User: The site on this target, a DUF4286 domain-containing protein from Opitutaceae, features a helical arginine that the starting 75-residue minibinder surrounds with acidic and methionine residues.

Target: MPAILYTVRTTCPSVQVRGRYLAWLSPNHVIEVMKGGATGVRIVLPDRASNTAPAVVETQYVFPSRKAFDDYVRLHAPTLRADGLKHFPPDSGITYERQVAEIAAEF

Starting binder: MSAFEELVYWVRKELEIKRRTQSLGEEEQRRIIREEMGEDMSEGEVEFVLRRMRRDSPREYEERLERLRRAHRRR

This is the structural model for those sequences.
Amino acid sequence: MPAILYTVRTTCPSVQVRGRYLAWLSPNHVIEVMKGGATGVRIVLPDRASNTAPAVVETQYVFPSRKAFDDYVRLHAPTLRADGLKHFPPDSGITYERQVAEIAAEF
Amino acid sequence: MSAFEELVYWVRKELEIKRRTQSLGEEEQRRIIREEMGEDMSEGEVEFVLRRMRRDSPREYEERLERLRRAHRRR
């Protein structure tokens, strides 16, 4: 039964906006996602190509199975996503890209 | 500044603002939040930060910082 990697890639218009996003995200929001079934999380700050490039956060959640992830999406994701949108509405300049993948192996 | 230092910095900044402003009225707290965290904050974003600061004790902020330190050390 493969584990699932759920990645939320958050692109912020500036490092200051990213900083405010990080203060909301960590640790409290990621703990709430873990209560919803994630067994691990990495908060990753990708290197910027330049001082003018967007400031990015990748939040990488591990779910132990497809079922655990599907349960999270059905039971928890709507409330947690709504909370994020209340703190950072669309006019904040933040954009999101979400990816779901099976973890084939870890060494 | 490392990624871990950035996470800690923003949690500490909010606590610092809370401690500076805890005896002030809400309007003065809002002004200082914008001054310290960003003049570009919407009214809604400022209100969420203000509510969090007034709801949570300094002890709860220190617990957040300790959780971050523990998570970082496990790596």

How should I read the outcomes of mutating this binder?

Model: As estimates, since both structures and binding outcomes are computed and have not been measured. That arginine is the target's Arg20. Each variant is compared with the template, the best design up to that point.

User: Is Leu7 to Gln with Met41 to Trp a gain-of-affinity change?

Model: No, predicted affinity falls sharply. In the template, Leu7 in helix 1 rests on the target's Leu22, and loop residue Met41 lies against its Arg20. The variant cannot be placed reliably. Lost hydrophobic contact or crowding by tryptophan could be responsible.

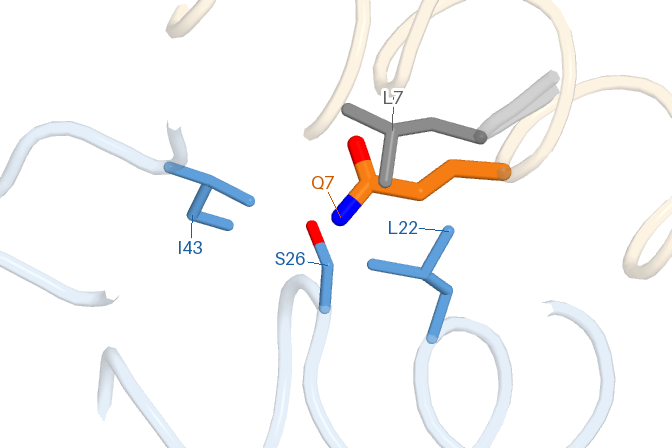
Leu7 to Gln, overlaid on the template's pose near the target's Leu22, Ser26 and Ile43, with the old side chain gray, the new one orange and target residues blue. These views use one predicted model apiece and draw its polar contacts as dashes; the description keeps to bonds found in a majority of the models.

User: My colleague thinks Trp10 to Tyr binds more poorly than the template. Is that true?

Model: No, it is predicted to bind much more strongly, and becomes the template. This helix 1 ring shifts from the target's Gln16 and Gly19 to Gly19 and Arg20. The binder's Val11, Ser42 and Phe48 gain contact with the target's Ala23, Pro89 and Trp24, respectively, though some other contacts lapse. Glycine leaves room for a ring, and the smaller one may let the helix settle better.

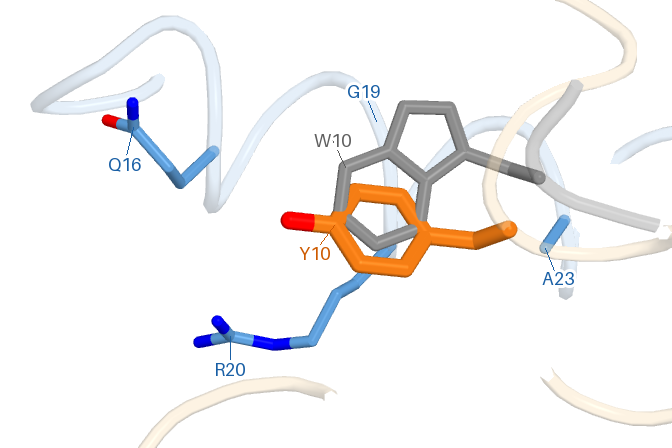
Trp10 to Tyr beside the target's Gln16, Gly19, Arg20 and Ala23.

User: Does Leu7 to Val with Phe48 to Glu give better affinity?

Model: No, predicted affinity is far poorer, with no dependable binding mode. Valine shortens the side chain touching the target's Leu22, while glutamate puts charge where Phe48, in helix 3, meets its Trp24 and His87. Either could hurt.

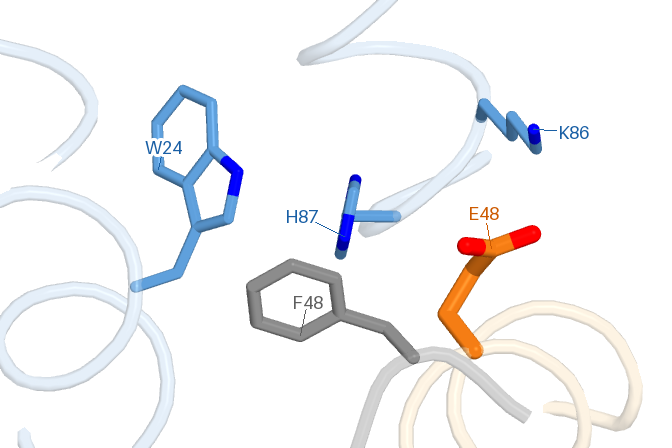
Phe48 to Glu near the target's Trp24, Lys86 and His87.

User: Label Phe48 to Ala with Arg67 to Val as gain, loss or neutral.

Model: A predicted gain, and both mutations enter the template. Ala48 keeps the target's His87 but leaves Trp24, and Val67 in helix 4 keeps Pro27 but leaves Ile31. The binder's Arg52 also loses a hydrogen bond to the target's Ala23 backbone. These losses don't explain the improvement, and neither mutation can be credited alone.

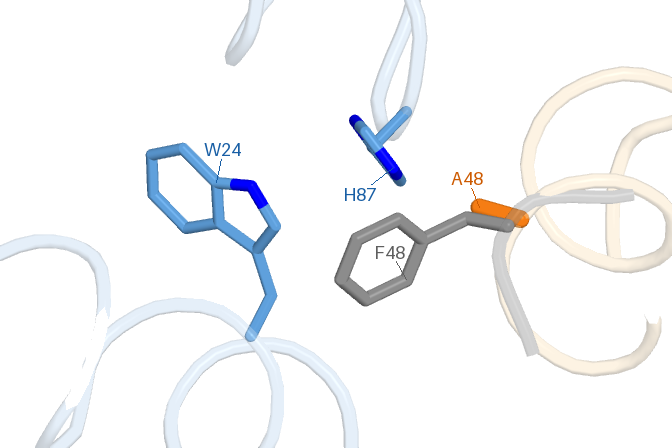
Phe48 to Ala beside the target's Trp24 and His87.

User: Would Val11 to Ala with Leu68 to Phe make the binder better?

Model: Probably not; it looks far worse in the predictions. Ala11 in helix 1 only grazes the target's Ala23, which valine covers. Phe68 in helix 4 meets the target's Ser26 and Pro27 as leucine does, and the binder's Ser42 leaves the target's Pro89. Thinner packing at one end or excess bulk at the other may be the cause.

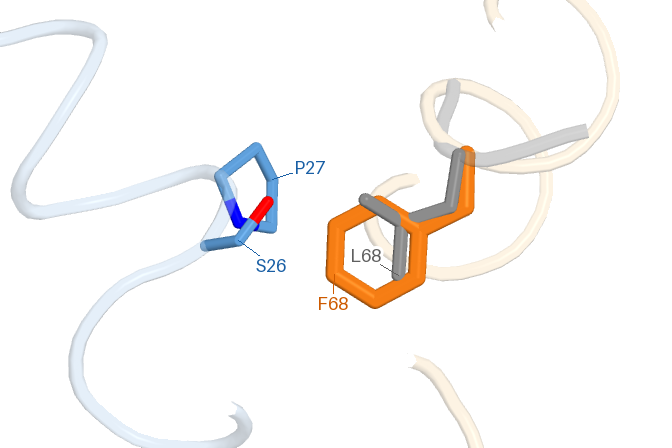
Leu68 to Phe beside the target's Ser26 and Pro27.

User: Is Met37 to Asp with Asp40 to Glu a gain-of-affinity change?

Model: No, it greatly reduces predicted affinity, and the pose becomes uncertain. In the template, the backbone of Met37 in helix 2 hydrogen-bonds to the target's Arg20, and loop residue Asp40 forms a salt bridge with it. Extra negative charge sounds attractive here, but geometry may matter more.

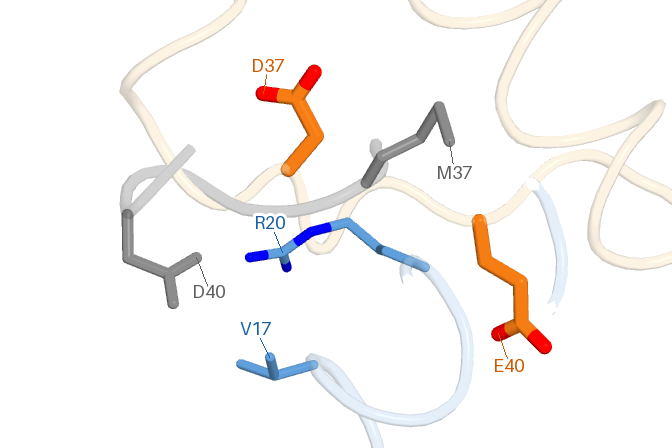
Met37 to Asp and Asp40 to Glu, overlaid on the template's pose near the target's Val17 and Arg20.

User: My colleague expects Met37 to Gln to weaken binding. Do you agree?

Model: Yes, predicted binding is much weaker. Gln37 keeps the backbone hydrogen bond to the target's Arg20 and adds one to Gln16, while the binder's Arg64 reaches the target's Asn28. However, Tyr10 and Val11 lose their hold on the target's Arg20 and Ala23. Methionine may help position helix 1.

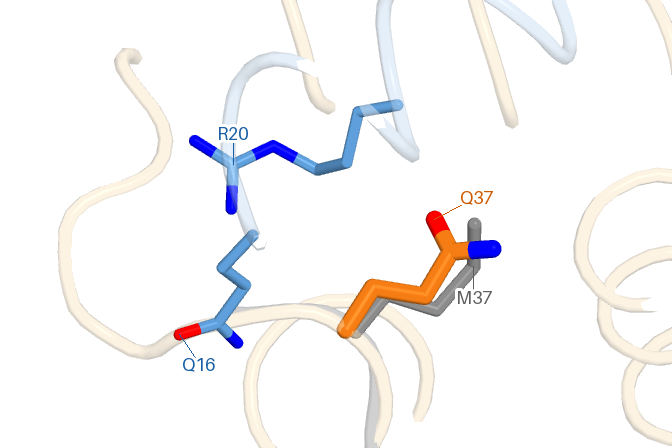
Met37 to Gln beside the target's Gln16 and Arg20.

User: Does Glu6 to Met with Tyr10 to Glu improve affinity?

Model: No, computed affinity is far poorer, and no trustworthy pose emerges. Helix 1 gives up both the acid that pairs with the target's Arg18 and the ring covering its Gly19 and Arg20. Either loss could matter.

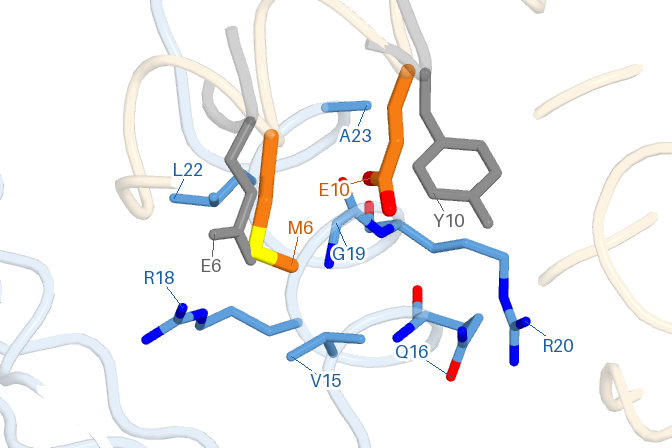
Glu6 to Met and Tyr10 to Glu, overlaid on the template's pose near the target's Arg18, Gly19, Arg20 and Leu22.

User: Is Arg64 to Lys with Leu68 to Val a gain, a loss or neutral?

Model: A predicted gain, so this becomes the template. Both helix 4 residues still touch the target's Pro27, though Val68 no longer reaches Ser26. The binder's Leu7 gains the target's Ile43, while Ala3 eases off its Leu45. Smaller side chains may fit around the rigid proline better, but their contributions are not separated.

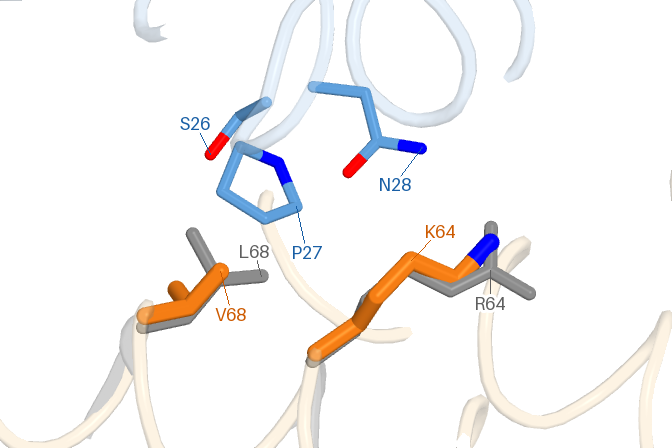
Arg64 to Lys and Leu68 to Val beside the target's Ser26, Pro27 and Asn28.

User: Would Ala3 to Ser with Glu45 to Ser be an improvement?

Model: Probably not; modelled binding is worse. Residue 3 in helix 1 only brushes the target's Leu45 either way. In helix 3, serine trades Glu45's salt bridge with the target's Arg20, and its packing against Arg20 and Phe88, for a hydrogen bond to the His87 backbone. That looks a poor exchange, though the binder's Glu6 and Leu7 also lose contacts.

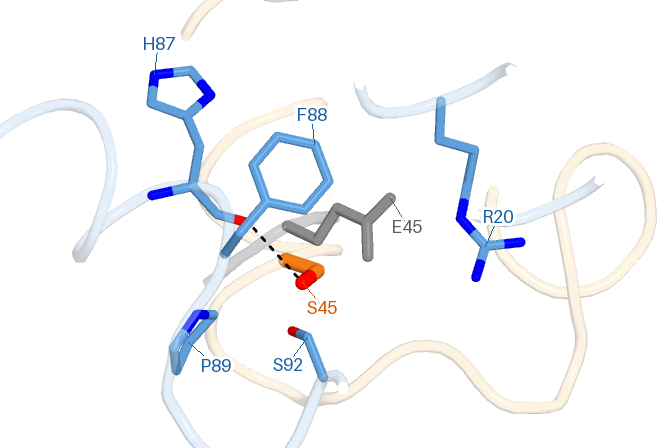
Glu45 to Ser near the target's Arg20, His87 and Phe88.

User: Is Tyr10 to Trp a gain-of-affinity substitution?

Model: No, it reduces predicted affinity. Tryptophan keeps the target's Gly19 and Arg20 and adds Gln16. Helix 1 gains other contacts too, but its Leu7 and Val11 leave the target's Ile43 and Ala23. As in the earlier comparison, the larger ring seems to seat this helix less well.

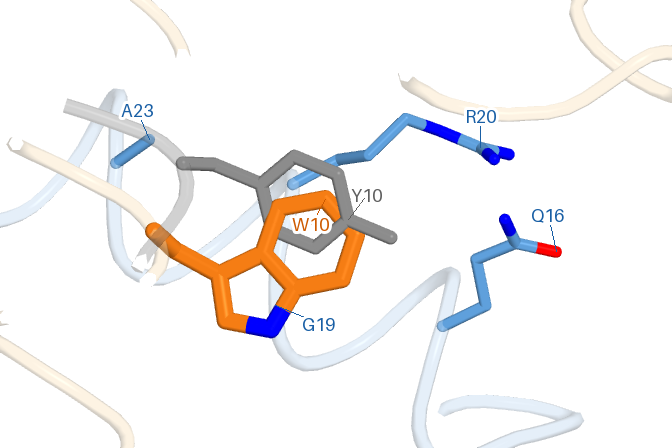
Tyr10 to Trp beside the target's Gln16, Gly19, Arg20 and Ala23.

User: My colleague suspects Glu45 to Lys with Ala48 to Val binds more poorly. Is that so?

Model: Yes, far more poorly by prediction, with no convincing placement. Lysine puts positive charge where glutamate pairs with the target's Arg20, so repulsion is plausible. Valine's branching beside the target's His87 may also contribute.

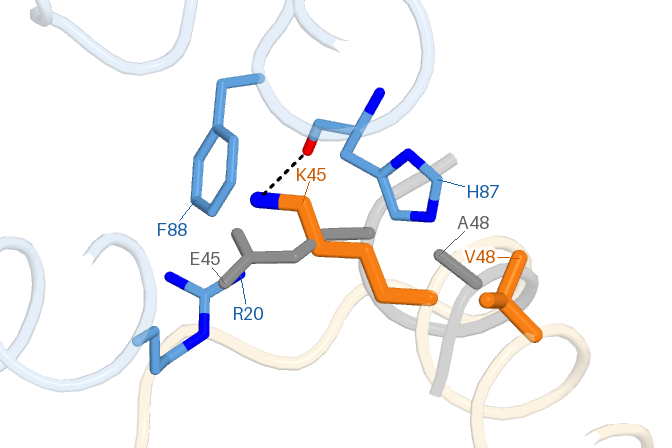
Glu45 to Lys and Ala48 to Val near the target's Arg20, His87 and Phe88.

User: Does Glu6 to Leu give better affinity than the template?

Model: No, poorer predicted affinity. Glutamate forms a salt bridge with the target's Arg18 and lies along Leu22 and Leu45, whereas leucine meets only Val15. Contacts gained elsewhere apparently fail to compensate, which suggests the acid matters despite its hydrophobic neighbours.

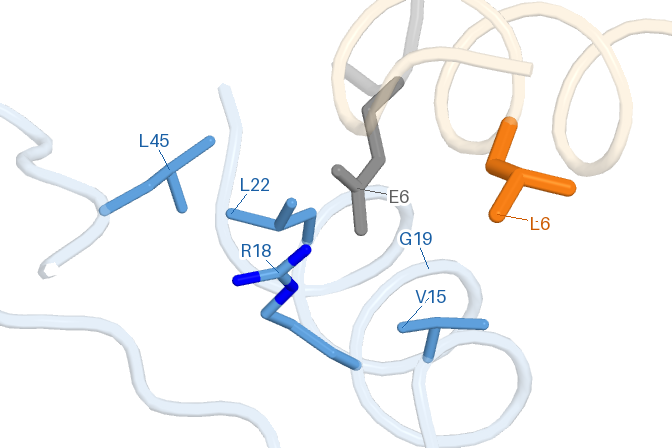
Glu6 to Leu near the target's Val15, Arg18, Leu22 and Leu45.

User: How would you label Ala48 to Gly with Val68 to Ser?

Model: A predicted loss. Gly48 scarcely reaches the target's His87, and Ser68 swaps valine's contact with its Pro27 for a hydrogen bond to Ser26. Helix 1 contacts also shift. Trimming this far may sacrifice useful nonpolar surface, and glycine can destabilize a helix.

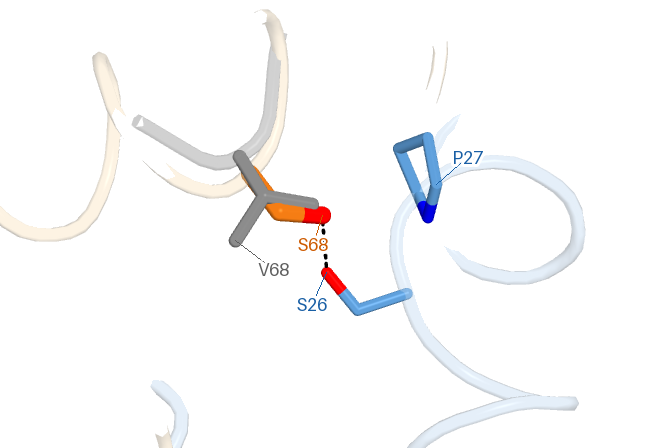
Val68 to Ser beside the target's Ser26 and Pro27.

User: Would Glu6 to Lys with Lys64 to Pro help?

Model: Probably not; the prediction is far worse and the pose unresolved. Lys6 reverses the charge facing the target's Arg18, and proline could distort helix 4 where Lys64 meets the target's Pro27.

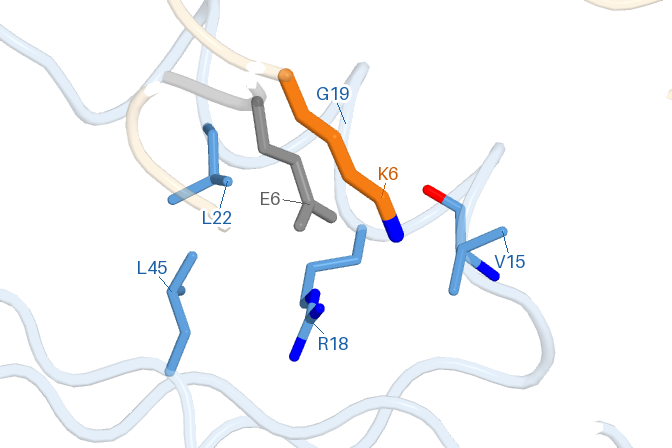
Glu6 to Lys, overlaid on the template's pose near the target's Arg18, Leu22 and Leu45.

User: Is Asp40 to Trp with Arg55 to Ser a gain-of-affinity change?

Model: No, predicted affinity drops steeply, leaving no reliable pose. Tryptophan cannot replace Asp40's salt bridge with the target's Arg20. Arg55 in helix 3 only skims the target's Asn28, so the lost acid is the likelier cause, though it is not isolated.

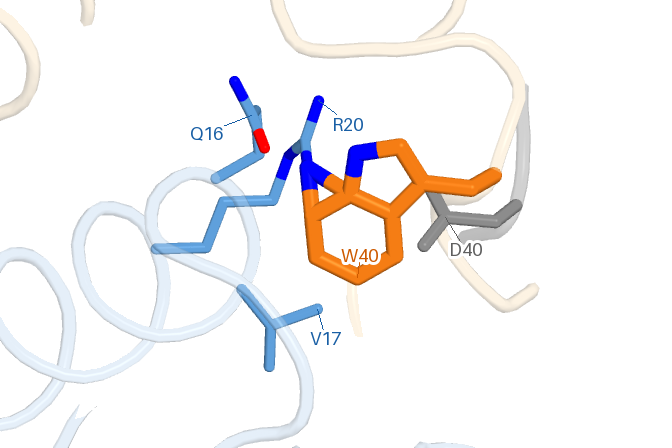
Asp40 to Trp near the target's Gln16, Val17 and Arg20.

User: Does Met37 to Gln with Ala48 to Tyr bind more poorly, as my colleague thinks?

Model: Yes, the predictions side with your colleague. Gln37 keeps the backbone hydrogen bond to the target's Arg20, and Tyr48 touches its His87 as alanine does. The contacts don't explain the decline, although Gln37 alone also fares badly on an earlier template.

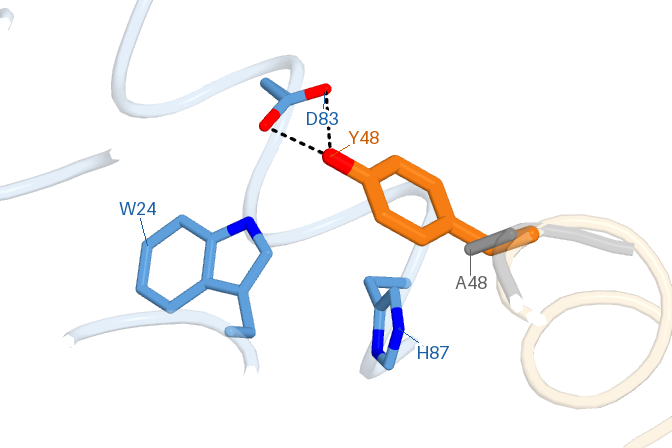
Ala48 to Tyr near the target's Trp24, Asp83 and His87.

User: Does Glu6 to His with Arg52 to Ile give better affinity?

Model: No, poorer computed affinity. His6 loses the salt bridge with the target's Arg18 and only grazes Val15 and Gly19. Residue 52 in helix 3 is marginal either way, skimming the target's Trp24 and His87 as arginine and just His87 as isoleucine. The missing acid is again the likelier explanation.

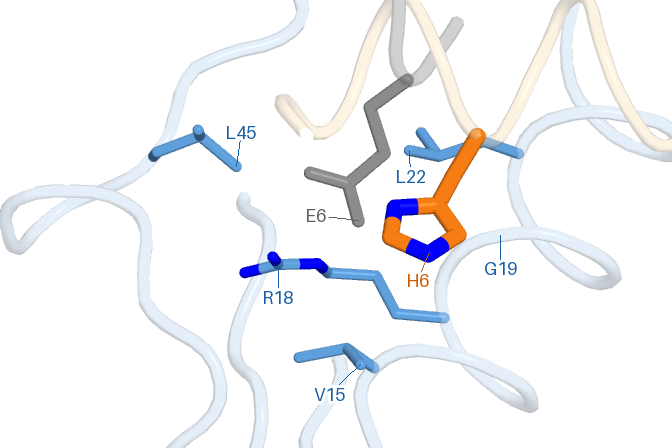
Glu6 to His near the target's Val15, Arg18, Gly19 and Leu22.

User: Which design is best overall?

Model: The one carrying Trp10 to Tyr, Phe48 to Ala, Arg64 to Lys, Arg67 to Val and Leu68 to Val. It is predicted to bind far better than the start, with a confidently modelled interface.

Final binder: MSAFEELVYYVRKELEIKRRTQSLGEEEQRRIIREEMGEDMSEGEVEAVLRRMRRDSPREYEEKLEVVRRAHRRR

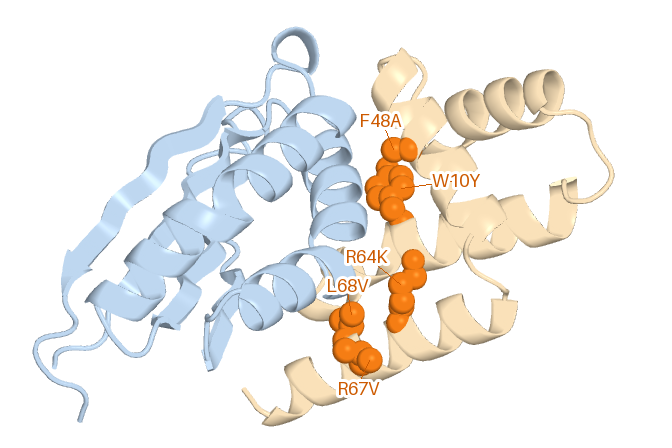
The final complex, with the target pale blue, the binder pale orange and side chains that differ from the start as orange spheres.

User: What does this target want from a binder?

Model: The predictions favor acids facing its arginines: the binder's Asp40 and Glu45 at Arg20, supported by Met37 and Met41, and Glu6 at Arg18. Along helix 1, they favor Tyr10 over the target's Gly19 and Arg20, with hydrophobic Leu7 and Val11 against its Ile43 and Ala23.

Elsewhere they favor modest bulk: Ala48 at the target's His87, and Lys64, Val67 and Val68 around its Pro27, though these all arrive in pairs.

They argue against neutralizing or reversing those acids, tryptophan at binder position 10, glutamine at 37, and shrinking 48 and 68 together to glycine and serine. An added hydrogen bond does not appear to repay lost packing or a lost salt bridge.